# Minibinder variants against the RWD domain of yeast Maintenance of telomere capping protein 5

Target sequence: EEVSAIGHKFPKVVFEKISVSTRELCLTLNGPWSEENPDDYIFLRISINFPLNYPNKGDPPKFTIEENSNLTMSKRQEILSNLATIGQKYTDSNLYCLEPCIRFVLGEKVSL

Starting binder sequence: SEEEYREMLDNARKRVNKYQKFQNEYGDEFPNIVRSIYDLLYLVGDYAEEFLEEVLEESKSPENRERAERLLRRLRELKRRYEEIKRRHS

The predicted pose of the binder on its target:
């Protein structure tokens, strides 16, 4: 039933870096649109570093938001806190967390 | 709106190309980080697939519709290959 207001818009995702050997992933996301700033796409560049034990032993990736993401410090900390919570929940159960973390960033419903 | 479709099609193409390069490079290798990245590429692919289907249904531009059809075929093949790879590693 629910086709989100964003369902007809295609969020732009650019994979800036994918490096298995260095365990790094960097994404740039434009969207979903924030209702607070309807004239701007939400620009978010996020760096992800995977520990050697990922996804085991409650060892989640480390997320950072790059400075050029044009977000307030408060919003950055809110996003990072939610990502840490999701990452911890999934890796506590030895589950891959990348998909639910990115679904959260893209504005999808995520079971926490 | 056709200009918006054109820009979004360019993004979809870049995304499909990145997916293809990743699949070519890692193929059947399936360490934990590769599996997690594949799951993400599949998720991002679902968004692209929905968009490409919208272009085929809504666009009045034959050029944009043709581009969407080609990208959709490529994307569906990539997703089929990932599902096969995942099944073999289950």
């Amino acid at each position: 039933e629910e086709v989100s207001a964003i369902g007809h818009k295609f969020p732009k995702v650019v994979f800036e870096k994918i490096s298995v050997s260095t365990r790094e992933l960097c994404l740039t996301l434009n969207g979903p649109w924030s209702e607070e700033n309807p004239d701007d796409y939400i620009f978010l560049r996020i760096s992800i570093n995977f520990p050697l034990n990922y996804p085991n032993k409650g060892d989640p990736p480390k997320f950072t938001i790059e400075e050029n993401s044009n977000l307030t410090m408060s919003k950055r900390q809110e996003i990072l806190s939610n990502l840490a919570t999701i990452g911890q929940k999934y890796t506590d159960s030895n589950l891959y967390c990348l998909e639910p973390c990115i679904r959260f960033v893209l504005g999808e419903k995520v079971s926490l | 709106s056709e200009e918006e479709y054109r820009e979004m099609l360019d993004n979809a193409r870049k995304r499909v190309n990145k997916y293809q390069k990743f699949q070519n490079e890692y193929g059947d290798e399936f360490p934990n980080i590769v599996r997690s990245i594949y799951d993400l590429l599949y998720l991002v692919g679902d968004y692209a697939e929905e968009f490409l289907e919208e272009v085929l249904e809504e666009s009045k531009s034959p050029e944009n519709r043709e581009r969407a059809e080609r990208l959709l075929r490529r994307l569906r093949e990539l997703k089929r290959r990932y599902e096969e790879i995942k099944r073999r590693h289950s």

The target is the RWD domain of Maintenance of telomere capping protein 5 from Saccharomyces cerevisiae. Helices 1 and 2 of the 90-residue binder lie across a site running from target Phe10, over strand residues Val13, Phe15 and Ile18, to Val20, Arg23, Phe50 and Tyr54. A target helix bearing Leu98, Glu99, Ile102, Arg103 and Leu106 borders it.

All structures and effects described here come from computational prediction, not measurement. Each variant is built on and compared with the reference, the best design so far.

## Lys18Phe and Ile33Ala

Binder Lys18, on helix 1, rests against target Phe15 and hydrogen-bonds to its backbone. Binder Ile33, on helix 2, touches target Arg23 and Phe50. In the model, the pair appears to impair binding severely.

No reliable bound arrangement emerges. Losing the hydrogen bond, the hydrophobic bulk at position 33, or both could be responsible. The starting design remains the reference.

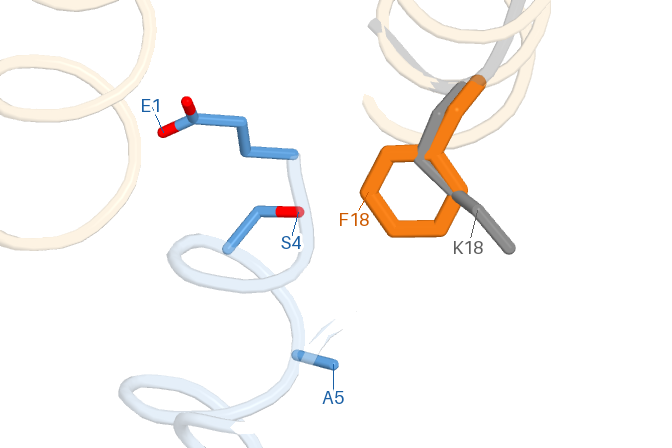
Lys18Phe near target Glu1, Ser4 and Ala5, with the old binder overlaid on the new pose (old side chain gray, new orange, target blue). Only one of the repeated predictions is pictured each time, with dashes for its possible hydrogen bonds; the text follows the consensus of the predictions, so the two can differ.

## Ala12Ile

Binder Ala12, on helix 1, sits against target Phe10. Computed for Ala12Ile: weaker binding to the target.

The binder's placement becomes uncertain, so new contacts cannot be assigned. Isoleucine may be too large for the space beside the ring. The mutation is dropped.

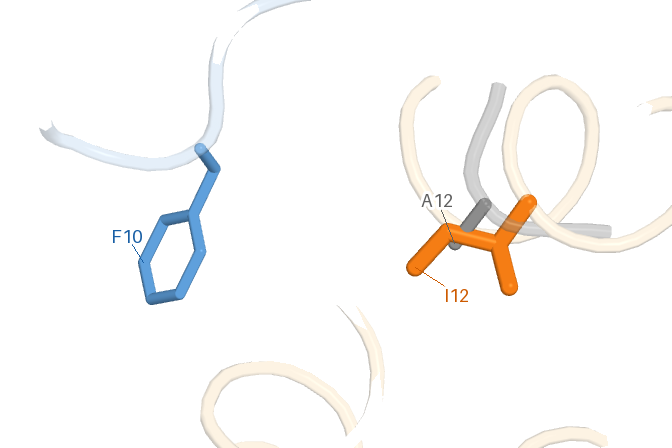
Ala12Ile beside target Phe10.

## Ala12Val and Arg15Gln

Binder Ala12 touches target Phe10, while binder Arg15, a turn along, touches target Phe10 and Val13 and hydrogen-bonds to the Pro11 backbone. With both changed, the binder's predicted hold is neither tighter nor looser.

Val12 makes no lasting contact. Gln15 meets target Val14 and bonds to the Phe15 backbone, so one backbone bond may substitute for another. Neither mutation is kept.

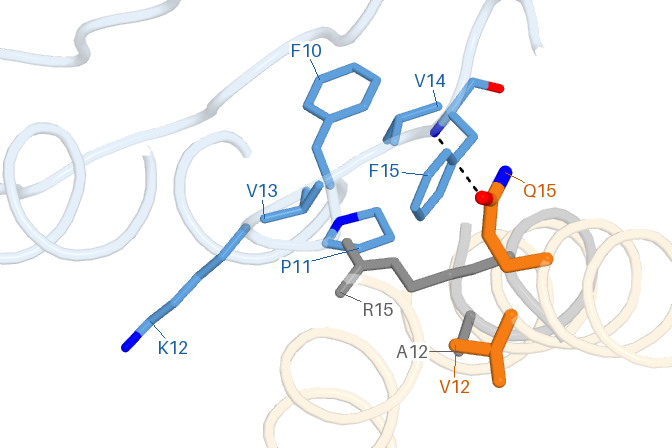
Arg15Gln and Ala12Val with target Phe10 through Phe15.

## Ile33Met

Binder Ile33 lies against target Arg23 and Phe50. The Ile33Met variant is predicted to bind more tightly than the reference.

Met33 keeps both partners and adds target Val20 and Glu24. Its longer, unbranched side chain probably follows this surface better than isoleucine can. This variant becomes the reference.

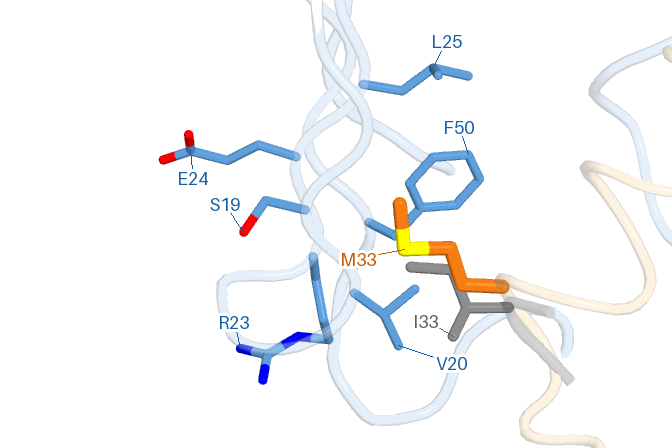
Ile33Met among target Val20, Arg23, Glu24 and Phe50.

## Asn32Phe and Asp39Ile

On helix 2, binder Asn32 contacts target Tyr54, Pro55 and Tyr96, hydrogen-bonding to Tyr96 and the Tyr54 backbone. Binder Asp39 only grazes target Tyr96 and Glu99. Set against the reference, the variant binds far more weakly in the prediction.

The model finds no dependable placement. Phenylalanine cannot make asparagine's side-chain hydrogen bonds and may crowd the target loops, though Ile39 could also contribute. Both mutations are discarded.

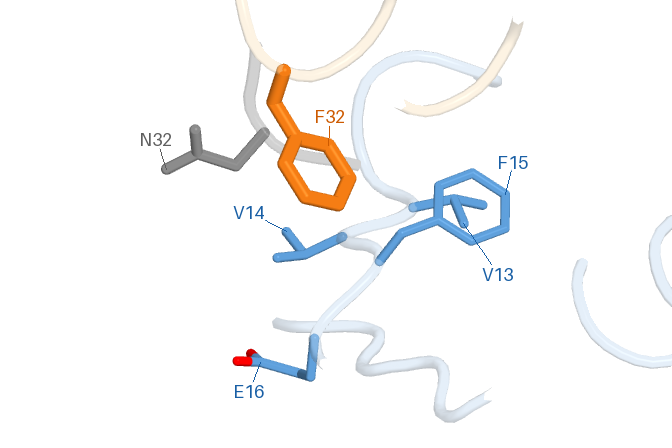
Asn32Phe near target Val13, Val14, Phe15 and Glu16, with the old binder overlaid on the new pose.

## Met8Leu and Leu43Asn

Binder Met8, on helix 1, touches target Phe10, and binder Leu43, on helix 2, touches target Glu99 and Arg103. According to the prediction, these mutations make the binder no better or worse at holding the target.

Leu8 shifts to target Lys9. Asn43 hydrogen-bonds to target Glu99 and forms a backbone hydrogen bond with Arg103. Polar bonding plausibly compensates for lost packing at this charged edge. The reference stands.

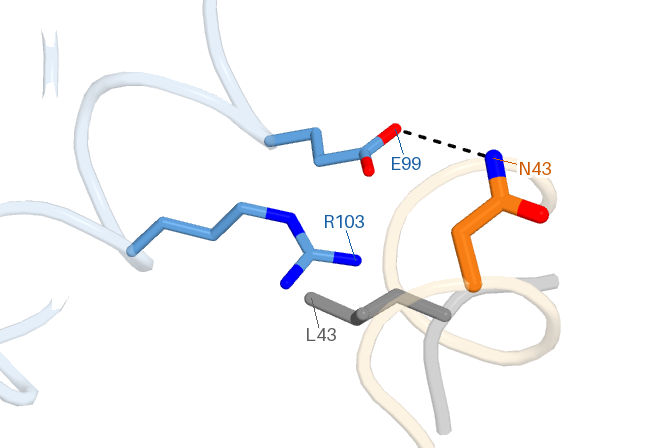
Leu43Asn with target Glu99 and Arg103.

## Arg15Val and Val44Tyr

In the reference, binder Arg15 touches target Pro11, and binder Val44, on helix 2, touches target Val13. The pair appears to have essentially no effect on modelled binding.

Val15 meets target Phe10, and Tyr44 spreads over target Pro11, Val13, Phe15 and Leu106. Losses elsewhere, including binder Val34 against target Val20, may offset the ring's broader reach. Neither mutation carries forward.

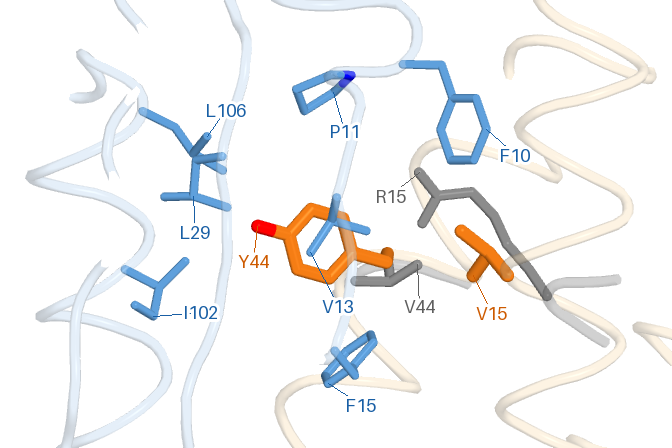
Val44Tyr and Arg15Val with target Phe10, Pro11, Val13, Phe15 and Leu106.

## Leu41Phe and Leu43Phe

On helix 2, binder Leu41 contacts target Phe15, and binder Leu43 contacts target Glu99 and Arg103. Computed for the two phenylalanines: tighter binding to the target.

Both keep those contacts, with Phe41 extending to target Ile18 and Phe43 to target Leu106 and Glu108. The rings likely bury more surface, although their contributions cannot be separated. This variant becomes the reference.

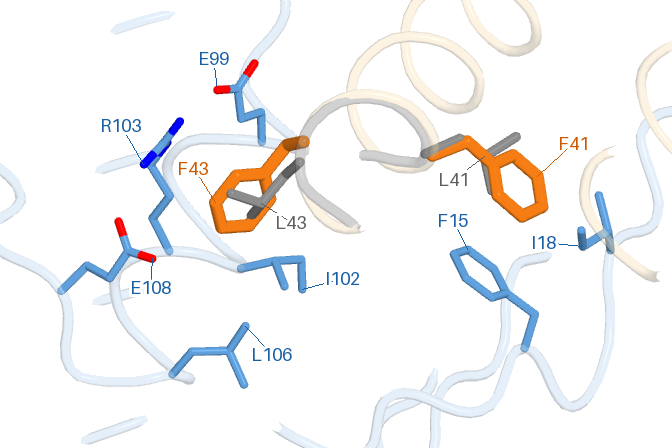
Leu43Phe and Leu41Phe with target Phe15, Ile18, Glu99, Arg103, Leu106 and Glu108.

## Pro31Gln, Asn32Pro, Phe41Leu and Ser90Gln

Binder loop residues Pro31 and Ser90 have no consistent target partners. Binder Asn32 hydrogen-bonds to target Tyr54 and Tyr96, and binder Phe41 covers target Phe15 and Ile18. The predicted effect of these changes is a much looser hold.

Pro32 touches target Tyr54 and Pro55 without hydrogen bonds, and Leu41 loses target Ile18. Gln31 brushes target Val20, which loses binder Tyr26 and Met33, while Gln90 stays unengaged. These losses may add up, but no single mutation can be blamed. The variant is set aside.

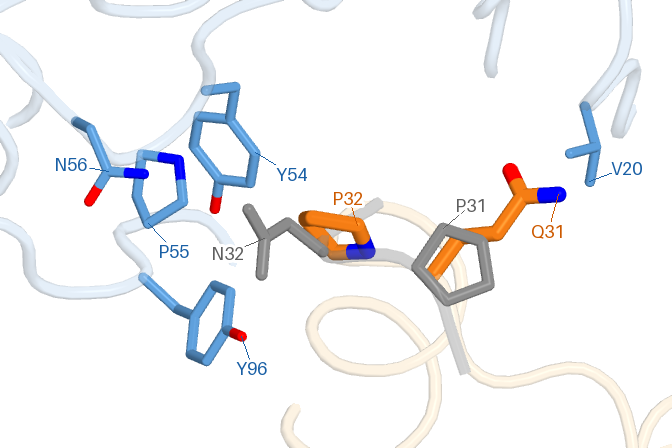
Asn32Pro and Pro31Gln with target Val20, Tyr54, Pro55 and Tyr96.

## Ala12Val, Arg15Ile, Asn32Pro and Ser36Ala

Binder Ala12 and Arg15 touch target Phe10, with Arg15 also bonding to the Pro11 backbone. Binder Asn32 bonds to target Tyr54 and Tyr96, while binder Ser36, on helix 2, bonds to Tyr54 and touches Leu98. This variant is expected to bind more tightly than the reference.

Val12 retains target Phe10, and Ile15 moves to target Phe15. Pro32 and Ala36 both lie against target Tyr54 and Tyr96, with Ala36 also touching Leu98. Binder Asn11 gains a hydrogen bond to the target Val13 backbone.

Nonpolar packing seems able to replace the lost bonds, and proline generally suits the start of a helix. Asn32Pro also occurs in the preceding variant, so it does not decide the outcome alone. All four mutations enter the reference.

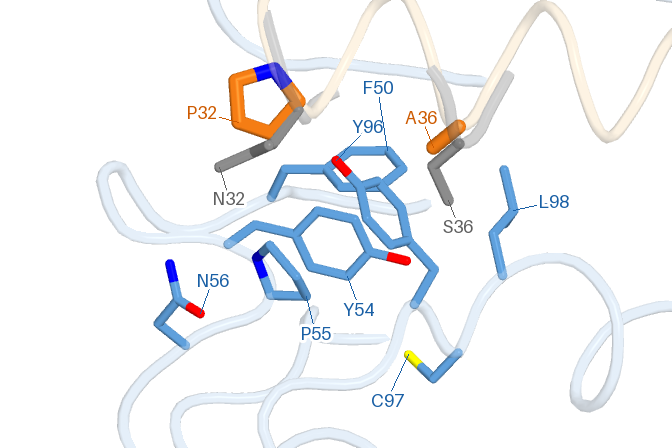
Asn32Pro and Ser36Ala with target Phe50, Tyr54, Tyr96 and Leu98.

## Asn24Asp and Met33Glu

Binder Asn24, on helix 1, has no stable target contact, whereas binder Met33 touches target Val20, Arg23, Glu24 and Phe50. Compared with the reference, the variant has far weaker computed binding.

Asp24 remains uninvolved. Glu33 keeps target Val20 and forms a salt bridge with Arg23, but leaves Glu24 and Phe50. The bridge probably cannot repay the cost of placing a charge in a partly hydrophobic spot. Neither mutation is kept.

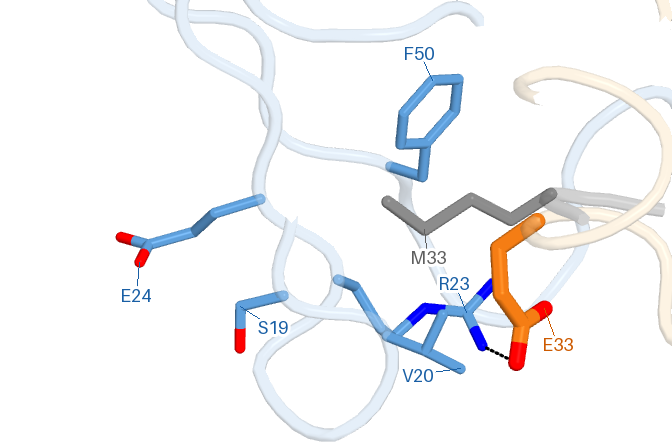
Met33Glu among target Val20, Arg23, Glu24 and Phe50.

## Leu40Thr and Phe51Tyr

On helix 2, binder Leu40 contacts target Phe15, Leu27, Leu98 and Ile102, and binder Phe51 contacts target Phe10. According to the prediction, the pair leaves the binder about equally good at holding the target.

Thr40 touches target Phe15, Leu25 and Ile102, while Tyr51 only skims Phe10. New packing elsewhere, such as binder Val44 on target Phe10, may compensate. The reference is unchanged.

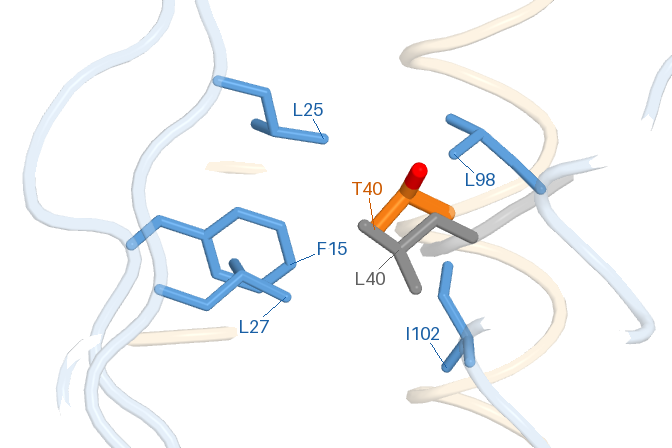
Leu40Thr with target Phe15, Leu25, Leu27, Leu98 and Ile102.

## Tyr26Phe and Phe43Ala

Binder Tyr26, on helix 1, touches target Val20, and binder Phe43 spans target Glu99, Ile102, Arg103 and Leu106. In the model, the pair appears to improve binding.

Phe26 stays on target Val20, and Ala43 keeps only Ile102 and Arg103. Binder Phe22, Met33 and Ala36 gain target Val20, Leu25 and Phe50, respectively. Removing the hydroxyl, the bulky ring or both may let the helices settle more favorably. This variant becomes the reference.

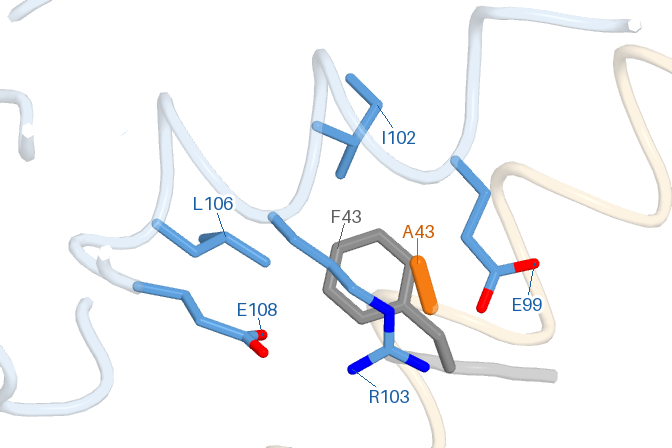
Phe43Ala with target Glu99, Ile102, Arg103, Leu106 and Glu108.

## Asp39Glu

Binder Asp39 sits near the similarly charged target Glu99. Computed for Asp39Glu: weaker binding to the target.

Glu39 touches target Tyr96 and Glu99 and hydrogen-bonds to the Leu98 and Glu99 backbone, gains that do not explain the result. Charge repulsion may matter, as may binder Pro32 losing target Tyr54 and binder Ile37 losing target Val20. The mutation is dropped.

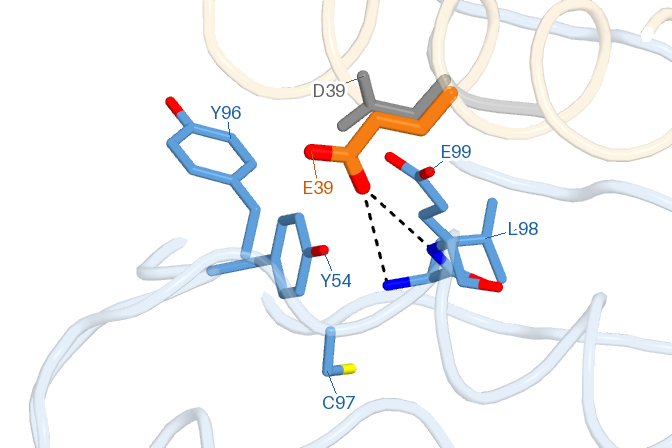
Asp39Glu with target Tyr54, Tyr96, Leu98 and Glu99.

## The final design and what the predictions favor

The best design is the Tyr26Phe and Phe43Ala variant: SEEEYREMLDNVRKIVNKYQKFQNEFGDEFPPMVRAIYDLFYAVGDYAEEFLEEVLEESKSPENRERAERLLRRLRELKRRYEEIKRRHS

Relative to the start, it carries Ala12Val, Arg15Ile, Tyr26Phe, Asn32Pro, Ile33Met, Ser36Ala, Leu41Phe and Leu43Ala. Its interface is confidently modelled, and its predicted binding is far stronger.

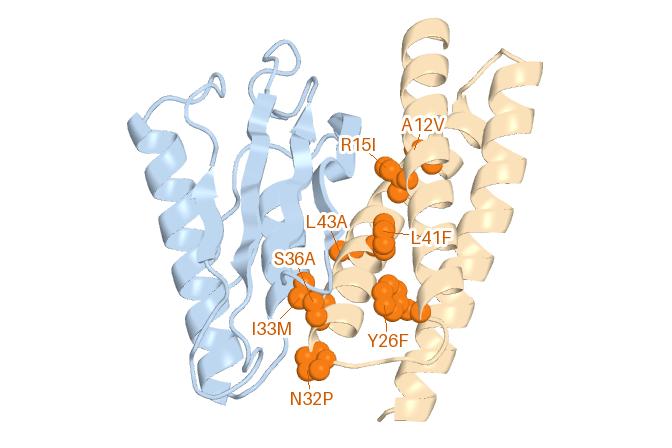
The final complex, with the target pale blue, the binder pale orange and side chains that differ from the start as orange spheres.

The predictions favor a largely nonpolar binding face. Binder Met8, Val44, Tyr47, Ala48 and Phe51 surround target Phe10, binder Ile15, Leu40 and Phe41 cover target Phe15, and binder Phe22, Phe26, Val34 and Ile37 gather at target Val20. Binder Asn11, Asp46 and Tyr47 add polar links to the target's Val13 backbone, Arg103 and Glu108, respectively.

The clearest preference is for a flexible hydrophobic side chain at binder position 33, where methionine is the only gain isolated by a single mutation. Ile15, Phe26, Pro32, Ala36 and Phe41 are favored only as parts of combinations. Position 43 accepts varied side chains and needs no bulk.

The predictions argue against isoleucine at position 12, where alanine and valine fit, and against glutamate at 39. With less certainty, since each comes paired with another mutation, they also disfavor alanine or glutamate at 33, phenylalanine at 18 or 32, and isoleucine at 39.